Biochemist: The target is the UPF0102 protein Mflv_4140 from Actinomycetes: MTRTDTRAGVGALGEQLAVDYLQGLGLRVLARNWRCRYGELDVVVADDAVQAVVFVEVKTRTTDRFGGVAEAVTPVKVRRLRRLAGLWLSEQDARWESVRLDVVTVRIGQGRSPELTHIEGVG

The starting nanobody, numbered sequentially, is: DVQLQASGGGSVQAGGSLRLSCVASQNLSSNVEMGWYRQVPGSQRERVALIRGSYTYYAGSVEGRFTISRDNAKNSIYLQMNNLKPEDSAVYYCRAESGRVYWGQGTQVTVSS

In silico complex, binder last:
């Protein structure tokens, strides 16, 4: 079965498309699907040019339904992401000048090319 | 050389809407990055919204309120700006990157409270 034949396959494809996009911007991947007892971080990247670490929430959808980005950036979700970001950072020896939270949404399927929206600085 | 002509600025009250347009002097591939930057006096230009092929980008401060779109048949991009706030007041510049960076002349957006 191809990676697009299952729900898990659609999510994995969306995440890979987001990673490909972020790497195309020159960002360096530090972690993917990092987990702890309090939750999960989807993608962590470094922007070495400005010494920033960016925590990226990836949302994959298969329709044009309104609200996908808003769902990823609710106040509750942003607070959880900040906590997880802090925990991840506490395990690192490296230091960054700034921390940023971003959202990437990826629309897949419906016989159309994938579409990606990047929201920089959601928190 | 590409020339960019921006229009659609103006004065509106907070909560209002405006639509900016930017027309390129020649047909640009949809894979050419185009978009909008804005600048208030004394500050650096900041990215607002970009479009390149099937990719779009928004600054978090405008998420959910601004929408960038492209009409290749008209060599144009647009910025639909809804629920405008006083902090959106700035000169808005159209930008295209095709081997070189091209800027349009700015169009003033003023949002009064």
């Amino acid at each position: 079965m191809t990676r697009t034949d299952t729900r898990a396959g659609v999510g994995a494809l969306g995440e890979q498309l987001a990673v490909d996009y972020l790497q195309g911007l020159g960002l360096r991947v530090l972690a993917r699907n990092w987990r702890c007892r309090y939750g999960e971080l989807d993608v962590v990247v470094a922007d070495d040019a400005v010494q920033a670490v960016v925590f990226v929430e990836v949302k994959t959808r298969t329709t044009d339904r309104f609200g996908g980005v808003a769902e990823a950036v609710t106040p509750v979700k942003v607070r959880r992401l900040r906590r997880l970001a802090g925990l991840w950072l506490s395990e690192q020896d490296a230091r960054w000048e700034s921390v940023r939270l971003d959202v990437v949404t990826v629309r897949i399927g419906q016989g159309r090319s994938p579409e990606l929206t990047h929201i920089e600085g959601v928190g | 050389d590409v020339q960019l002509q921006a229009s659609g600025g103006g004065s509106v009250q907070a909560g209002g809407s405006l639509r900016l347009s930017c027309v390129a002097s020649q047909n640009l591939s949809s894979n050419v990055e185009m978009g909008w930057y804005r600048q208030v006096p004394g500050s650096q230009r900041e990215r607002v919204a970009l479009i390149r092929g099937s990719y779009t980008y928004y600054a978090g401060s405008v998420e959910g309120r601004f929408t960038i779109s492209r009409d290749n048949a008209k060599n144009s991009i647009y910025l639909q700006m809804n629920n405008l706030k006083p902090e959106d007041s700035a000169v808005y510049y159209c930008r295209a990157e095709s081997g070189r960076v091209y800027w349009g002349q700015g169009t003033q957006v003023t949002v009064s409270s």

Structural biologist: All structures and effects here come from computation, not from experiment.

Biochemist: What do R52S, Y55F and Y57K in the nanobody's CDR2 do?

Structural biologist: They bring a large predicted loss. In the starting design, R52 grazes the target's Y21, Y55 rests against its Y21 and L116, and Y57 lies against its H118 and E120, hydrogen bonding to the latter. The variant has no reliable placement, so I cannot tell which change matters most.

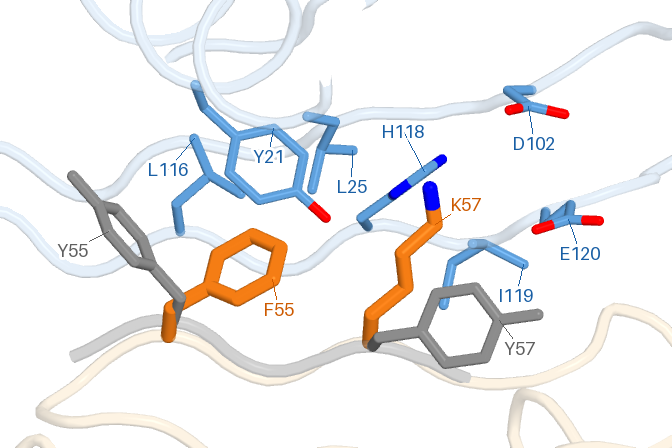
Y57K and Y55F, laid onto the earlier pose near target Y21, L116, H118 and E120, with old side chains gray, new ones orange and target residues blue. Dashes in these pictures mark polar contacts in a single prediction; the text counts only contacts that most of the models share.

Biochemist: And S54H with Y57W?

Structural biologist: The modelled interaction gets much weaker. S54 hydrogen bonds to the target's P114 backbone and touches its E115. Both substitutions add bulk and remove a hydroxyl, which might matter, but the new pose is too uncertain to say.

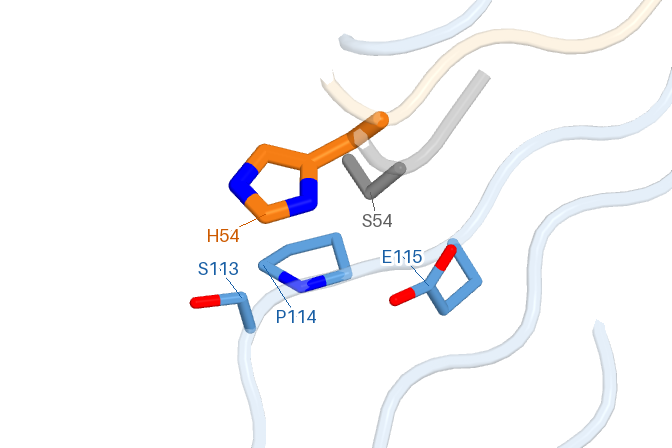
S54H beside target S113, P114 and E115.

Biochemist: What about Y55G and Y58G?

Structural biologist: That is expected to hurt badly, leaving no dependable pose. Y58 covers the target's T117 and I119, while its backbone pairs with H118 and E120 like a strand in a sheet. Glycines remove both rings and probably loosen that strand.

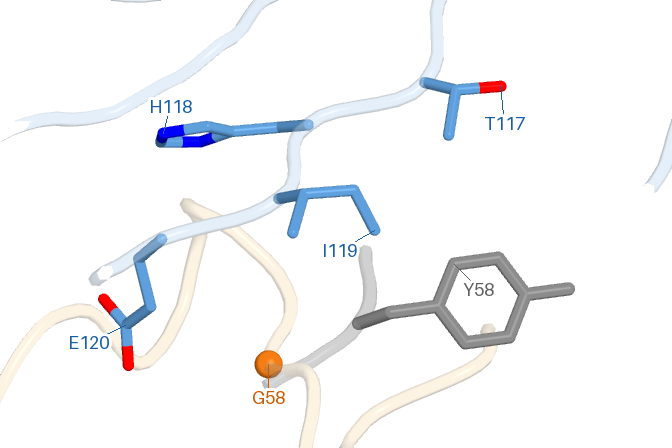
Y58G beside target T117, H118, I119 and E120.

Biochemist: How do S54F and Y57S fare?

Structural biologist: They give a predicted gain and become the incumbent. F54 loses serine's contacts with target P114 and E115, but leans on S113 and keeps the backbone bond to L116. S57 still touches target H118 but lets go of E120. Perhaps the larger nonpolar surface at 54 outweighs those losses, though neither change is isolated.

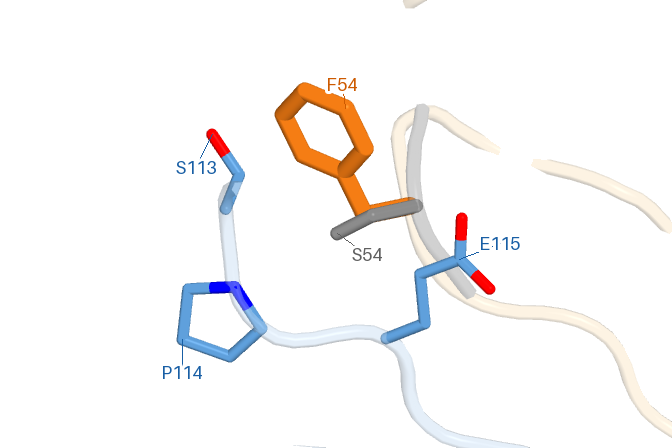
S54F beside target S113, P114 and E115.

Biochemist: What happens with Y58L and A59D?

Structural biologist: The pair is predicted to be deleterious. L58 keeps the backbone bonds and the contact with target I119, but no longer reaches T117. D59, like alanine, only brushes the target's E120, yet brings a negative charge near it. Either could contribute.

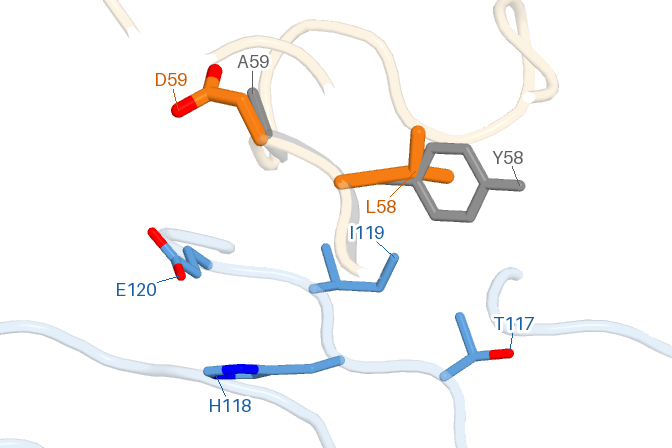
Y58L and A59D along target T117 to E120.

Biochemist: And F54R, T56L and S57G?

Structural biologist: These are expected to reduce affinity sharply. The incumbent's T56 makes backbone bonds with target L116 and H118, plus a hydrogen bond to T117. Leucine lacks its hydroxyl, glycine adds flexibility and arginine replaces a nonpolar ring with a charge. With no trustworthy pose, these remain only possible causes.

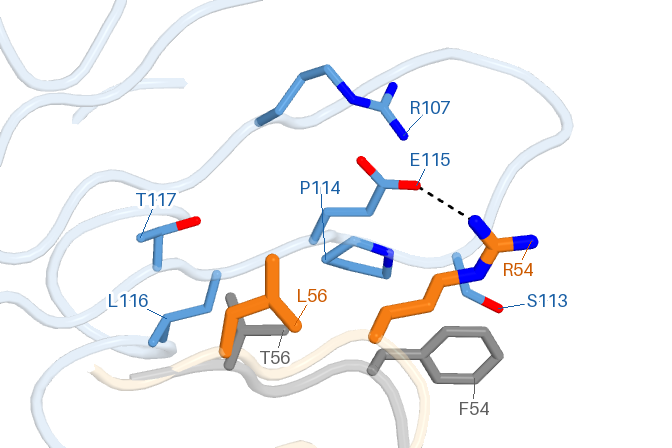
F54R and T56L near target R107 and S113 to T117.

Biochemist: What if F54R comes with Y55F and S57D?

Structural biologist: Again the predicted loss is large and the placement uncertain. Y55F removes a hydroxyl near target Y21, and S57D puts an acid near target E120, possibly repelling it. F54R and Y55F have each appeared in another heavy loss, but never alone.

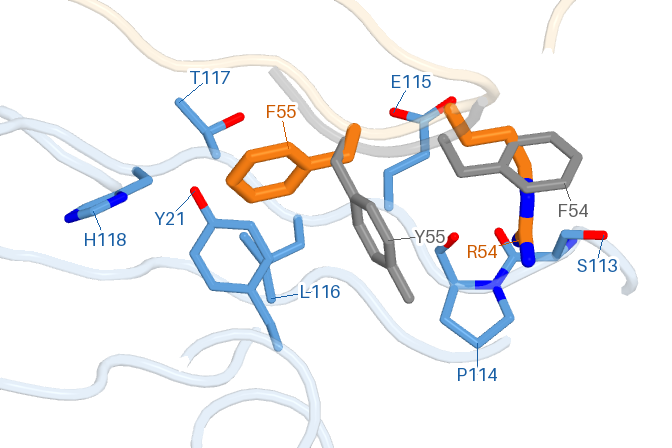
F54R and Y55F, laid onto the earlier pose near target Y21, S113 and L116.

Biochemist: How about F54L with Y58H?

Structural biologist: The modelled interaction weakens greatly, and no clear pose emerges. Leucine keeps position 54 nonpolar, whereas histidine offers a smaller, more polar ring where tyrosine covered the target's T117 and I119. That may suit the isoleucine poorly.

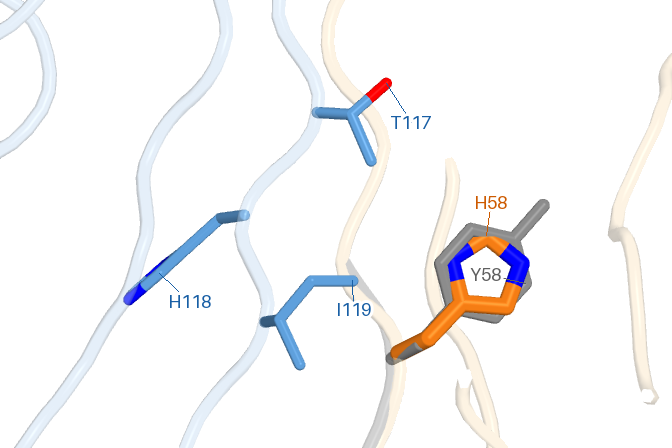
Y58H beside target T117, H118 and I119.

Biochemist: What comes of T56V and A59V?

Structural biologist: They are predicted to be neutral, so the incumbent stays. Valine, shaped much like threonine, keeps the backbone bonds at 56 and replaces the hydrogen bond to target T117 with simple contact, suggesting that bond is dispensable. V59 still only skims target E120, and F54 shifts from target S113 to P114.

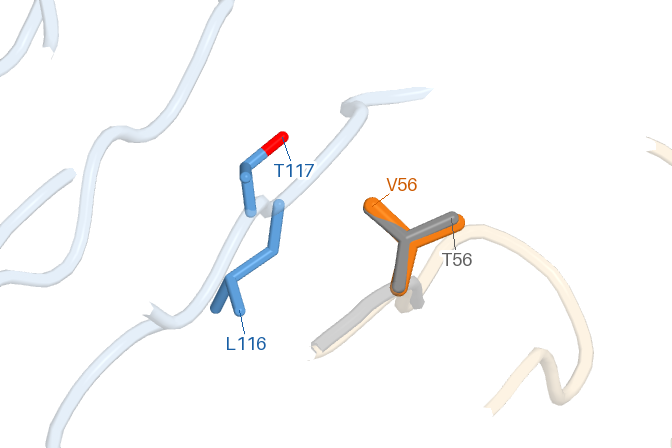
T56V beside target L116 and T117.

Biochemist: And S57Y with A59T?

Structural biologist: The modelled interaction gets stronger, making this the incumbent. The restored tyrosine lies against target H118 and E120 and regains its hydrogen bond to the glutamate. T59 hardly meets E120, so tyrosine is the likelier source. That also suggests the earlier gain came from F54, despite S57.

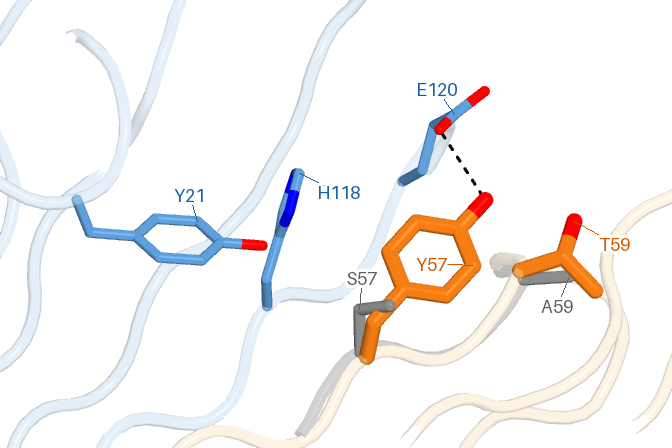
S57Y and A59T near target Y21, H118 and E120.

Biochemist: What do T56R and, in CDR3, V101D do?

Structural biologist: Predicted affinity hardly moves, and neither is kept. R56 retains the backbone bonds and trades the hydrogen bond to target T117 for contact with it and a salt bridge to E115. Exposed salt bridges often yield little, because both charges must shed water. F54 again moves from target S113 to P114, and position 101 has no lasting target contact either way.

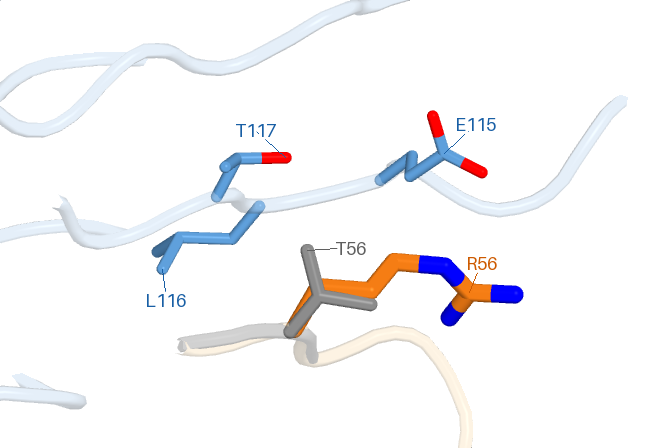
T56R beside target E115, L116 and T117.

Biochemist: How do F54L, Y55Q and T59I turn out?

Structural biologist: They are expected to enhance affinity, and all three pass into the new incumbent. L54 keeps the phenylalanine's contacts with target S113 and E115 and its backbone bond to L116. Q55 still touches target Y21 but gives up L116. I59 now sits against target E120, plausibly along the glutamate's carbon chain. That added contact is a tempting explanation, but the credit cannot be divided. Leucine's fit here also points to Y58H in the earlier loss with F54L.

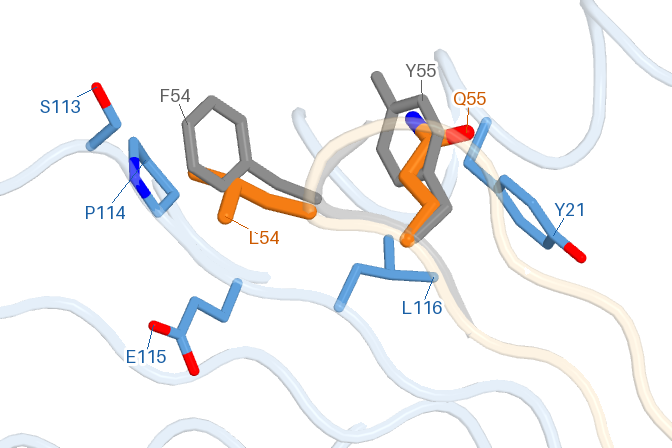
F54L and Y55Q near target Y21 and S113 to L116.

Biochemist: What about Q55Y, Y57H and Y58F?

Structural biologist: They are predicted to be strongly deleterious. Y55 regains target L116, while H57 and F58 keep the same partners as the tyrosines, including the hydrogen bond from 57 to target E120. Only I59's contact with E120 disappears, so the contacts do little to explain so large a drop.

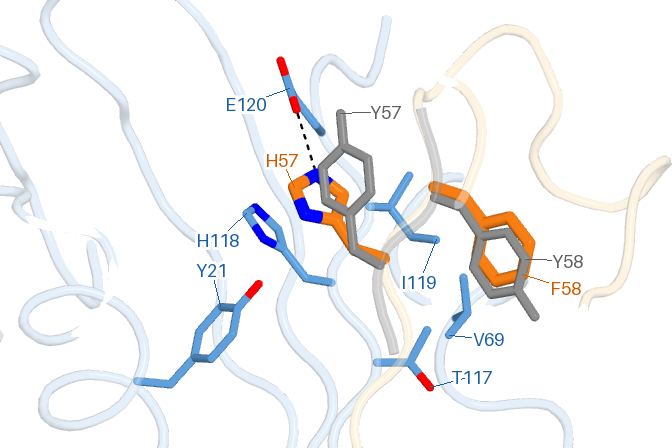
Y58F and Y57H near target V69 and T117 to E120.

Biochemist: And Y57L with Y58F?

Structural biologist: That is another large predicted loss, this time without a credible pose. Leucine's side chain cannot hydrogen bond to target E120, and phenylalanine lacks the hydroxyl at 58. Both designs with F58 fare poorly, but both also replace Y57.

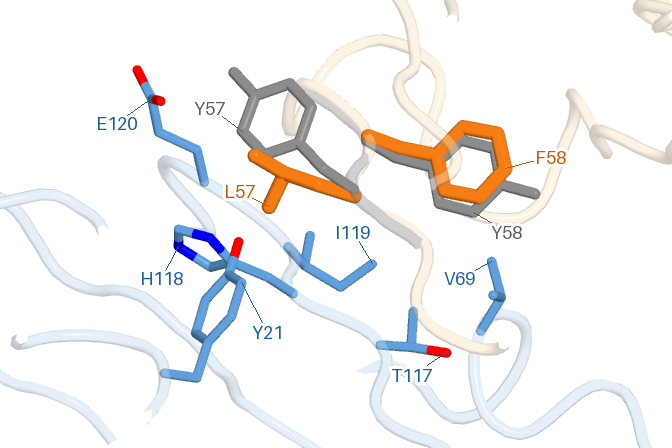
Y58F and Y57L, laid onto the earlier pose near target V69 and T117 to E120.

Biochemist: What is the effect of T56K, Y58I and I59L?

Structural biologist: The modelled interaction is about as strong as before, and the incumbent stands. K56 and I58 both lose target T117 but preserve their backbone bonds, and I58 still meets target I119. L59 only grazes target E120. So a ring at 58 seems optional, and close contact at 59 is not essential in this combination.

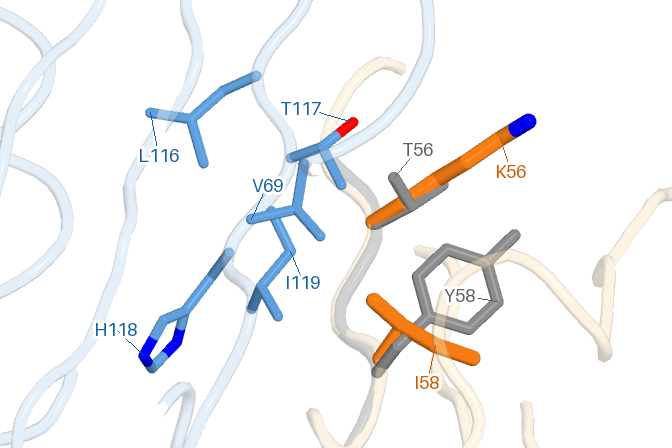
Y58I and T56K near target V69 and L116 to I119.

Biochemist: How does T56R do with Y58L?

Structural biologist: It is expected neither to help nor to hurt, so nothing is carried forward. R56 keeps its backbone bonds, gives up target T117 and forms no salt bridge here. L58 also loses T117, but keeps its backbone bonds and target I119. This tolerance casts suspicion on A59D in the earlier loss with Y58L, although the background differs.

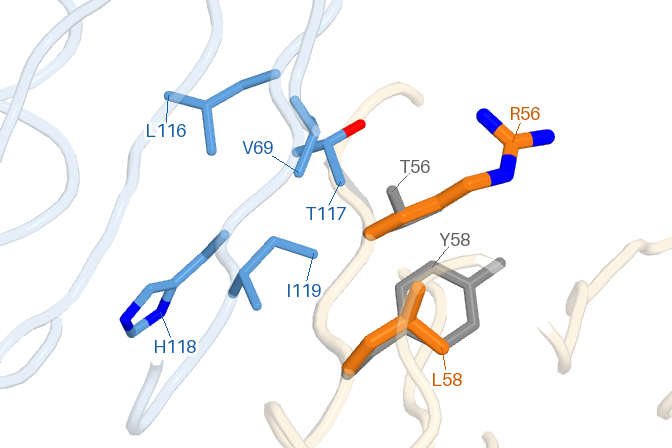
Y58L and T56R near target V69 and L116 to I119.

Biochemist: And Q55Y, T56I and I59A?

Structural biologist: Predicted affinity falls. Y55 recovers target L116, I56 touches target T117 without hydrogen bonding to it, and A59 largely loses target E120. Since the similar V56 was tolerated, I suspect the reversions at 55 and 59. Both designs that restore Y55 lose ground, but both also lose the close contact at 59.

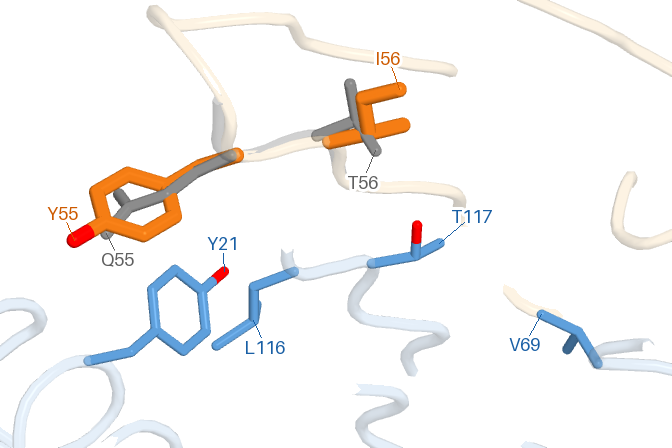
T56I and Q55Y near target Y21, V69, L116 and T117.

Biochemist: Which design comes out best overall?

Structural biologist: The incumbent, which differs from the start by S54L, Y55Q and A59I. Its modelled interaction is far stronger than the starting one, and its interface is confidently predicted.

Its sequence is: DVQLQASGGGSVQAGGSLRLSCVASQNLSSNVEMGWYRQVPGSQRERVALIRGLQTYYIGSVEGRFTISRDNAKNSIYLQMNNLKPEDSAVYYCRAESGRVYWGQGTQVTVSS

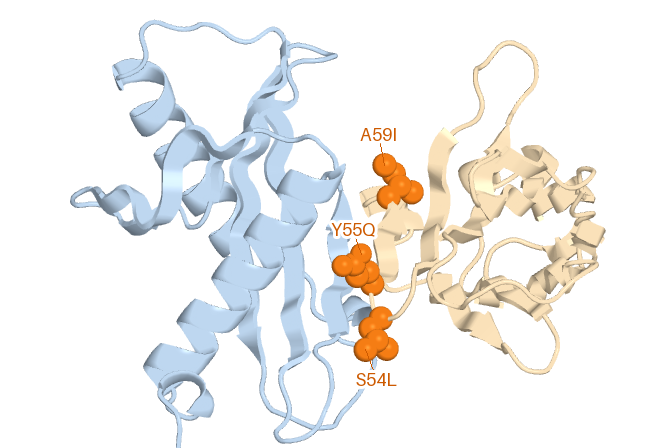
The final complex, with the target pale blue, the nanobody pale orange and the side chains that differ from the start as orange spheres.

Biochemist: So what does this target want from a binder?

Structural biologist: The predictions favor a strand that pairs with the target's L116 to E120, through the backbone of nanobody positions 54, 56, 58 and 60. The framework adds a salt bridge from R47 to target E120 and contacts from E63 to target V69 and I119, though neither residue is varied.

For side chains, they favor nonpolar leucine or phenylalanine at 54, glutamine at 55 against target Y21, and tyrosine at 57, which spans target H118 and E120 and hydrogen bonds to the acid. Position 58 suits tyrosine against target I119, with leucine or isoleucine tolerated, and 59 suits isoleucine against target E120. Position 56 is permissive, accepting threonine, valine, lysine or arginine.

The predictions discourage glycines within 55 to 58, acids at 57 or 59, arginine or histidine at 54, histidine or phenylalanine at 58, and most replacements of Y57. Every design combines substitutions, so each single preference is an inference.